# Fitting a nanobody to the helices of a DUF3562 domain-containing protein

An acidic, helical surface poses a chemical problem: its carboxylates are comfortable in water, and a binder that covers them must offer something in return. The site on this DUF3562 domain-containing protein mixed aspartates and glutamates with histidines and small nonpolar patches, so a nanobody had to accommodate both charge and hydrocarbon.

Target sequence: MADRAREDEAIHGVVERLTDDLSATRSPAEVEAAVAKAHASFTGRPVREFVPVLVERKARALLSDSRAGQ

Starting nanobody: QVQLVESGGGLAQAGGSLRLSCAASGRTSDIVSSAWFRQPPGKEREFVAAGYRLLPVSYYADSVKGRFTISRDNAKNTVYLQMNSLKPEDTAVYYCAAASRVSRRNEEEYEYWGQGTQVTVSS

The predicted pose of the binder on its target:
């Protein structure tokens, strides 16, 4: 039980951190969409301990493309 | 710009179930966070449950964990609260809330509110 809740709290932290970090160039909705896409790509992983770290890295990559600001 | 309308409240017996609905209209694609709050008689409004529009992540007050489930149908722009194993202590006006930003348990973070739906649980 704690593992699912712990993962959920960590994913919330990812969304919160990326929203703050990228607020000049990305909307909260764009950040959520990128995090959701990244998170879904790890659904099949049997070992979940590092999923939030991997999600943050992947979501930042998705959000860092040349579309910033325009 | 977003309007929220709750439905599904009413009278239930202890141990029973109800499902609340929150239909959103307007600029619903801007919504990131949705939540349910409740105000018991004579008490301050309190957090019940929250979730994101896209992420399958949800949060619950300790008093409802395992009994209540927040869910959504994005095709209908509707958020649900499934309430099982109801107790008299769950009696309250239930409010749907939504925000265009990252939000969790703090009611000040929510921008849009419905008018509330009464839930009454008798013993």
């Amino acid at each position: 039980m704690a593992d699912r809740a712990r993962e959920d709290e960590a994913i919330h932290g990812v969304v919160e951190r990326l929203t703050d970090d990228l607020s000049a160039t990305r909307s909260p909705a764009e950040v959520e969409a990128a995090v959701a896409k990244a998170h879904a790509s790890f659904t099949g992983r049997p070992v979940r301990e590092f999923v939030p770290v991997l999600v943050e890295r992947k979501a930042r990559a998705l959000l860092s493309d040349s579309r910033a600001g325009q | 710009q977003v309007q929220l309308v709750e439905s599904g409240g009413g009278l239930a017996q202890a141990g029973g179930s109800l499902r609340l609905s929150c239909a959103a209209s307007g600029r619903t694609s801007d919504i990131v966070s949705s939540a349910w709050f409740r105000q018991p008689p004579g008490k301050e409004r309190e957090f019940v449950a929250a979730g994101y529009r896209l992420l399958p992540v949800s949060y619950y007050a300790d008093s409802v964990k395992g009994r209540f489930t927040i869910s959504r149908d994005n095709a209908k722009n509707t958020v649900y609260l499934q309430m099982n194993s109801l107790k008299p202590e769950d009696t309250a006006v239930y409010y749907c809330a939504a925000a265009s930003r990252v939000s969790r348990r703090n009611e000040e973070e929510y921008e849009y509110w419905g008018q509330g739906t009464q839930v009454t649980v008798s013993s």

Every structure and every effect on binding described here came from a computer model's assessment of the interface, and none was measured. Residues are numbered sequentially along each chain, without an antibody numbering scheme.

At the start, the nanobody's CDR1 rested Val32 on target Pro28, Ala29 and Glu32. CDR2 spread across both target helices, and CDR3 reached toward target Glu9, His12, Val15 and Glu16. Each design carried swaps in the nanobody and was compared with the reference, the best design up to that point.

## Tyrosine 52 to serine, tyrosine 59 to arginine, serine 103 to asparagine

This design was much less likely to bind, by the model. Both CDR2 tyrosines had hydrogen-bonded to target His12, and Tyr59 had also reached target Asp8 and Glu9. Removing both rings may have left the histidine poorly supported, but the model found no reliable pose in which to check.

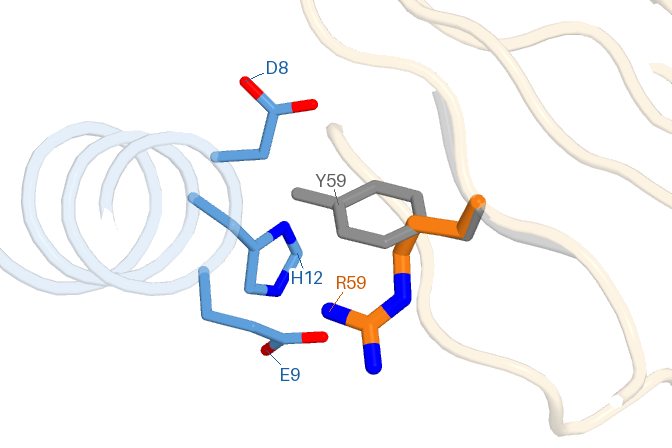
Tyrosine 59 to arginine, overlaid on the reference pose, with the old side chain gray, the new one orange and target Asp8, Glu9 and His12 blue. Dashes in these pictures mark polar contacts in a single prediction; some don't hold up in repeat predictions, and the text doesn't count them.

## Asparagine 106 to arginine

The swap was predicted to be harmless, though no improvement, and was not kept. Neither side chain at this CDR3 position held a steady contact, although some CDR2 packing shifted. Extra positive charge apparently offered little without an acidic partner.

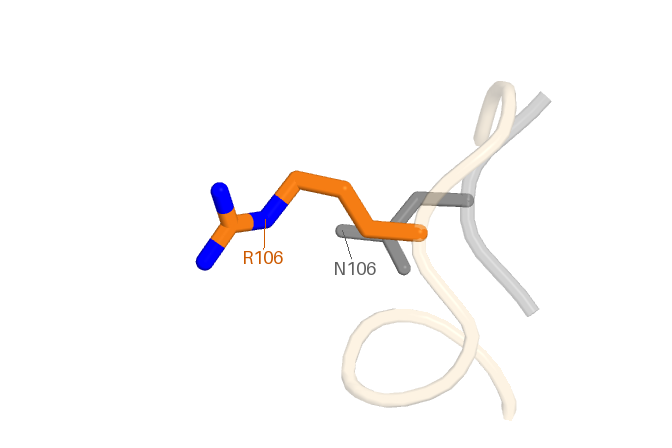
Asparagine 106 to arginine, with no target residue close enough to draw.

## Tyrosine 52 to asparagine, valine 57 to serine, arginine 104 to asparagine

Computed binding fell steeply. The nanobody's Val57 had packed against target Asp8 and Ile11, while Arg104 had paired with target Glu9 and, like Tyr52, bonded to His12. Small polar replacements gave up both charge and nonpolar surface, and no trustworthy pose remained to show which mattered more.

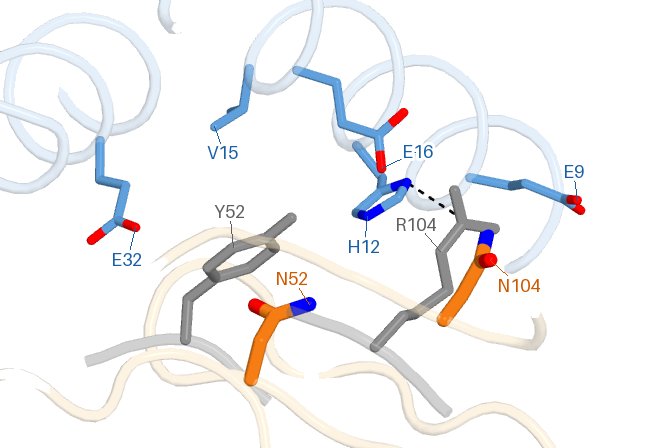
Arginine 104 to asparagine and tyrosine 52 to asparagine, with target Glu9, His12, Val15, Glu16 and Glu32.

## Valine 32 to tyrosine, leucine 55 to glutamine, tyrosine 59 to threonine

Together these swaps were predicted to be very harmful, and the pose became uncertain. The nanobody's Leu55 had nestled among target Ile11, Val35 and Ala36, a nonpolar patch that would poorly satisfy a glutamine amide. Crowding at position 32 or the loss of Tyr59's hydrogen bonds could also have contributed.

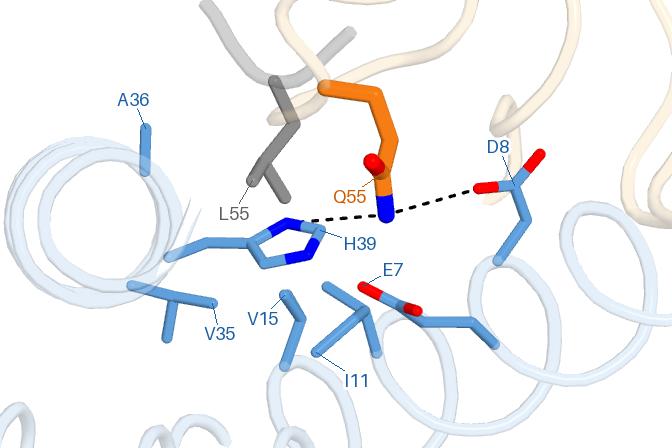
Leucine 55 to glutamine, among target residues including Ile11, Val35, Ala36 and His39.

## Tyrosine 52 to methionine, serine 103 to tyrosine

Computed binding held roughly level, and the reference stayed. The nanobody's Met52 gave up the hydrogen bond to target His12 but packed against Val15 and Glu32, while Tyr103 bonded to His12 through its backbone. The Tyr52 hydroxyl thus seemed dispensable, at least in this pairing.

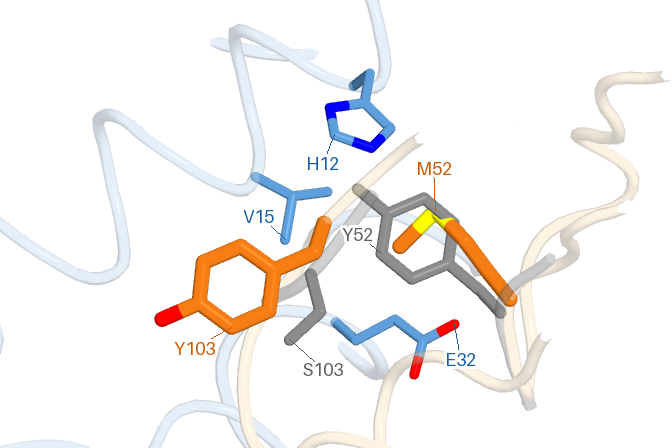
Tyrosine 52 to methionine and serine 103 to tyrosine, with target His12, Val15 and Glu32.

## Arginine 53 to valine, valine 57 to tyrosine, arginine 105 to proline

The model rated this design far less likely to bind and could not place it with confidence. Proline removed the salt bridge from nanobody Arg105 to target Glu9 and restricted the CDR3 backbone. Tyrosine may have been too bulky beside target Ile11, and valine may have disturbed the backbone bond from position 53 to target Glu32.

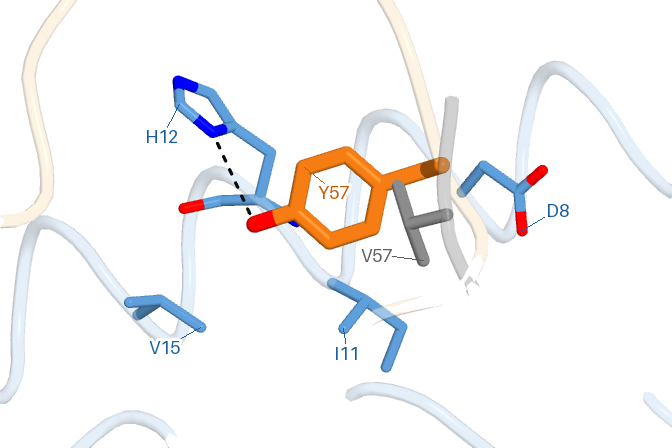
Valine 57 to tyrosine, with target Asp8, Ile11, His12 and Val15.

## Proline 56 to isoleucine, arginine 104 to isoleucine, arginine 105 to lysine

A large drop in computed binding followed, again without a dependable pose. The nanobody's Pro56 had leaned on target His39 and probably shaped the CDR2 turn. Both arginines had paired with target Glu9, and only the lysine preserved a charge. The causes could not be separated.

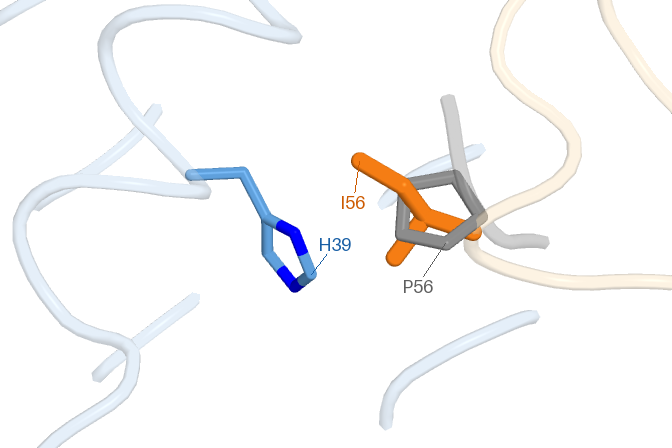
Proline 56 to isoleucine, overlaid on the reference pose beside target His39.

## Valine 57 to isoleucine

Computed binding rose sharply, and this design became the reference. Isoleucine touched the same target residues as valine, Asp8 and Ile11, so its extra carbon may simply have filled the space better. Elsewhere, nanobody Arg101 gained a salt bridge to target Asp20 and Val102 reached His12, while Tyr59 loosened from it. The local contacts alone did not explain so large a gain.

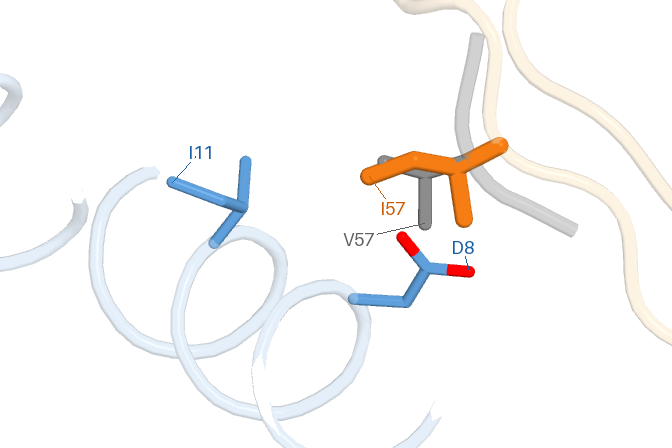
Valine 57 to isoleucine, against target Asp8 and Ile11.

## Serine 100 to arginine, serine 103 to alanine

The pair was predicted to be harmless but brought no clear benefit, so it was set aside. The nanobody's Arg100 only grazed target Pro28, as serine had, and Ala103 just brushed target His12. Both CDR3 positions seemed peripheral.

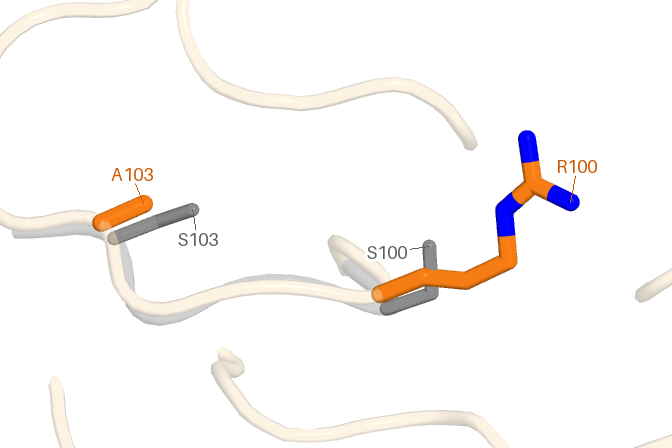
Serine 100 to arginine and serine 103 to alanine, with no target residue near enough to show.

## Leucine 54 to serine

This swap was predicted to be harmful. The nanobody's Leu54 had packed against target Glu32 and Ala33. Serine preserved the backbone hydrogen bond to Glu32 and added a side-chain one, but lost the packing. A polar bond competing with water was probably poor compensation for buried hydrocarbon.

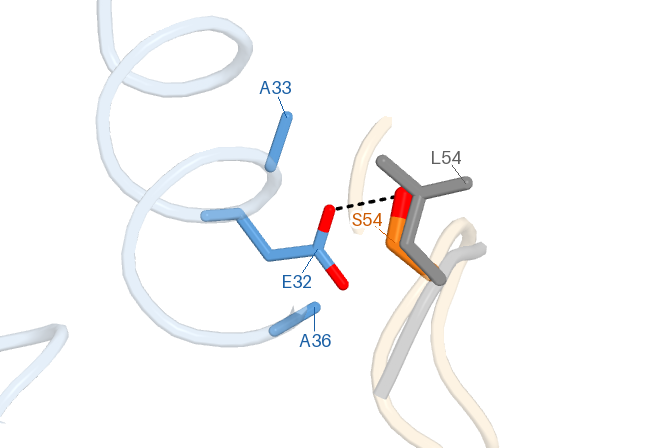
Leucine 54 to serine, beside target Glu32, Ala33 and Ala36.

## Arginine 53 to threonine

This single swap made the design much less likely to bind, by the model. The contacts at the position did not explain it: arginine had only skimmed target Glu32 in the reference, whereas threonine made a backbone bond to it. However, nanobody Arg101 lost target Asp20 and Pro28, and Leu55 lost His39. Arg53 may have supported the loop arrangement or supplied longer-range attraction to the acidic surface.

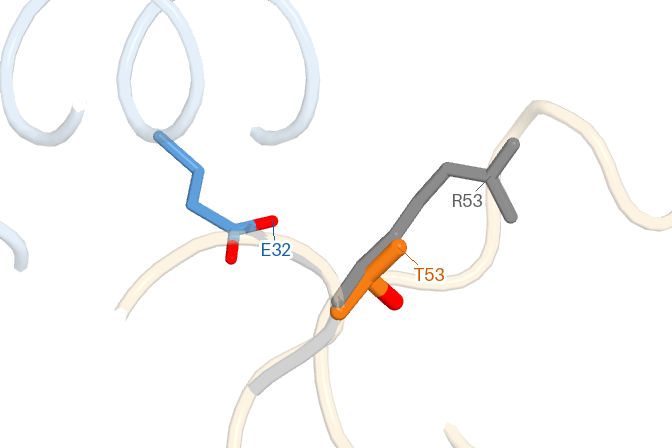
Arginine 53 to threonine, near target Glu32.

## Leucine 54 to threonine, tyrosine 59 to glycine, arginine 104 to methionine

Computed binding went down. Like serine, the nanobody's Thr54 traded packing for a hydrogen bond to target Glu32. Met104 still lay against target His12 but could not pair with Glu9, and Gly59 lost tyrosine's light contacts. The Arg101 bridge to target Asp20 also disappeared, leaving several plausible causes.

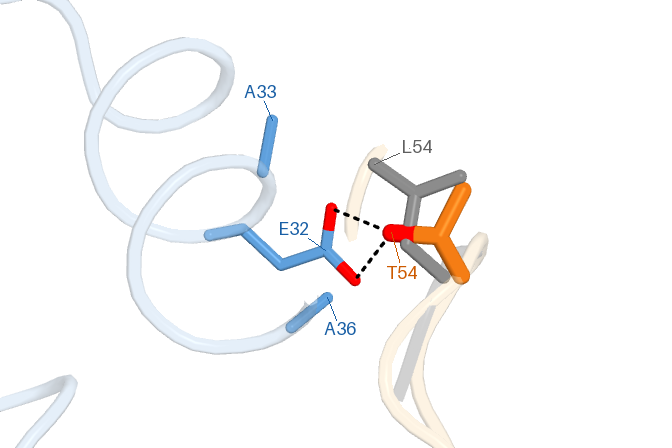
Leucine 54 to threonine, beside target Glu32, Ala33 and Ala36.

## Serine 103 to alanine

On its own, this swap left computed binding about where it was and was not adopted. Alanine made only glancing contact with target His12. The nanobody's Arg104 lost its bridge to target Glu9 at no evident cost, suggesting that this one ion pair was not essential.

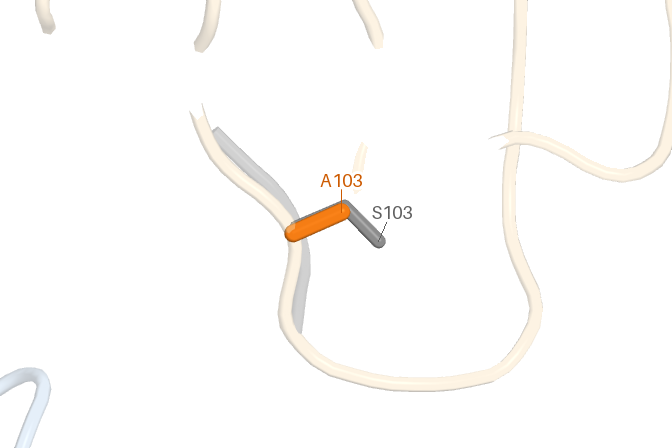
Serine 103 to alanine, with no target residue within drawing range.

## Serine 33 to glutamine, tyrosine 52 to phenylalanine, serine 100 to arginine

These swaps were predicted to be helpful, and all three entered the reference. The nanobody's Phe52 replaced a hydrogen bond to target His12 with packing on His12, Val15 and Glu32. Tyr59 now bonded to His12, and Arg104 gained a bridge to target Glu16, although Arg101 lost Asp20. Gln33 and Arg100 made only marginal contact, so phenylalanine was a plausible contributor, but it was never tested alone.

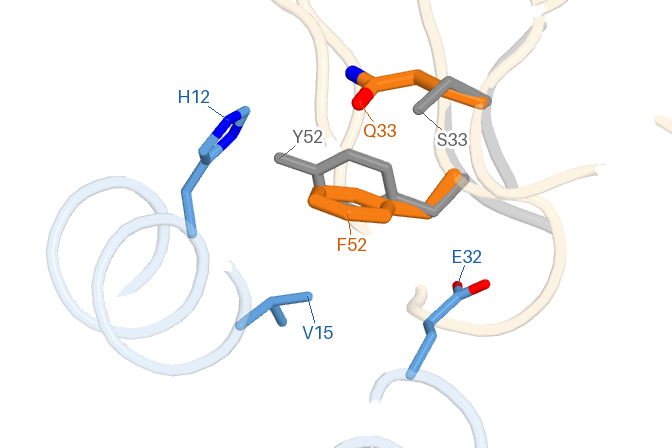
Tyrosine 52 to phenylalanine and serine 33 to glutamine, with target His12, Val15 and Glu32.

## Valine 102 to alanine, serine 103 to alanine

Computed binding went up, making this design the reference. The nanobody's Ala102 kept contact with target His12 but gave up Val15 and Glu16, while Arg101 recovered target Asp20 and Pro28. A smaller side chain may have let CDR3 settle more favorably. Ala103 had been neutral in an earlier background, which pointed to position 102 without proving it.

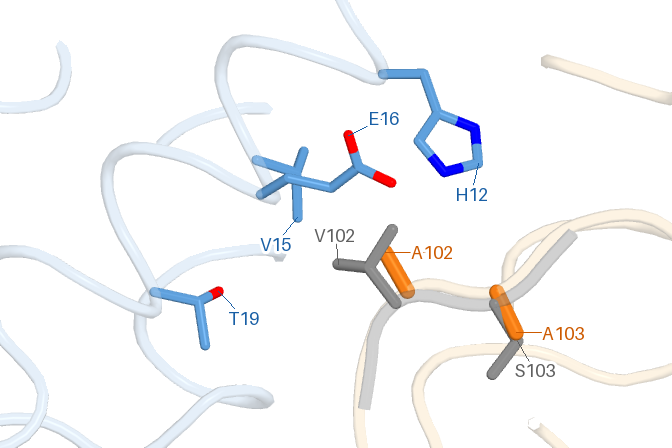
Valine 102 to alanine and serine 103 to alanine, with target His12, Val15, Glu16 and Thr19.

## Arginine 53 to histidine, leucine 54 to histidine, arginine 101 to serine

The combination was predicted to be severely harmful. The nanobody's Ser101 lost both the salt bridge to target Asp20 and the packing on Pro28. His54 still covered target Glu32 but no longer Ala33, and His53, probably uncharged, stayed at the fringe. Any of these changes could have contributed.

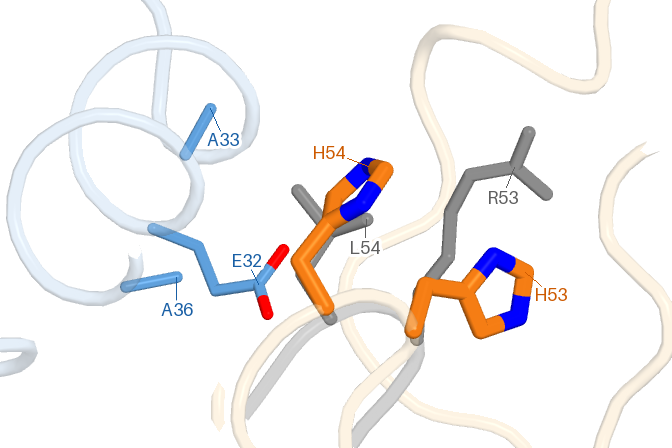
Leucine 54 to histidine and arginine 53 to histidine, with target Glu32, Ala33 and Ala36.

## The resulting nanobody

The best design carried Gln33, Phe52, Ile57, Arg100, Ala102 and Ala103. It had a confidently modelled interface and was far more likely to bind than the starting nanobody, by the model.

Final sequence: QVQLVESGGGLAQAGGSLRLSCAASGRTSDIVQSAWFRQPPGKEREFVAAGFRLLPISYYADSVKGRFTISRDNAKNTVYLQMNSLKPEDTAVYYCAAARRAARRNEEEYEYWGQGTQVTVSS

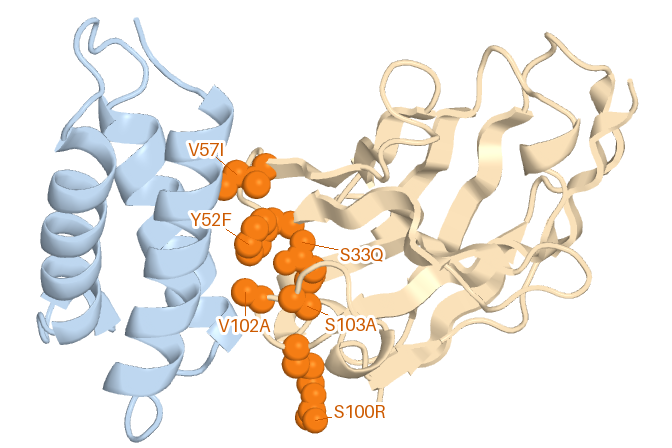
The final complex, with the target pale blue, the nanobody pale orange and the changed side chains as orange spheres.

## What this target asked of a binder

The predictions favored a nonpolar CDR2 core: Leu54 on target Glu32 and Ala33, Leu55 among target Ile11, Val35 and Ala36, and Ile57 against target Asp8 and Ile11. Both leucines also bonded to Glu32 through their backbones, and CDR1 Val32 covered target Pro28 and Ala29. Around target His12, the favored arrangement combined the rings of Phe52 and Tyr59 with a small residue at nanobody position 102.

Arginines met the acidic rim, Arg101 at target Asp20 and Arg104 at target Glu9 and Glu16, and Arg53 was worth keeping despite its scant contact. Added charge without a partner brought no predicted gain. The model's results argued against trading Leu54's packing for a hydrogen bond and, less directly, against stripping rings or charges from several contact positions at once.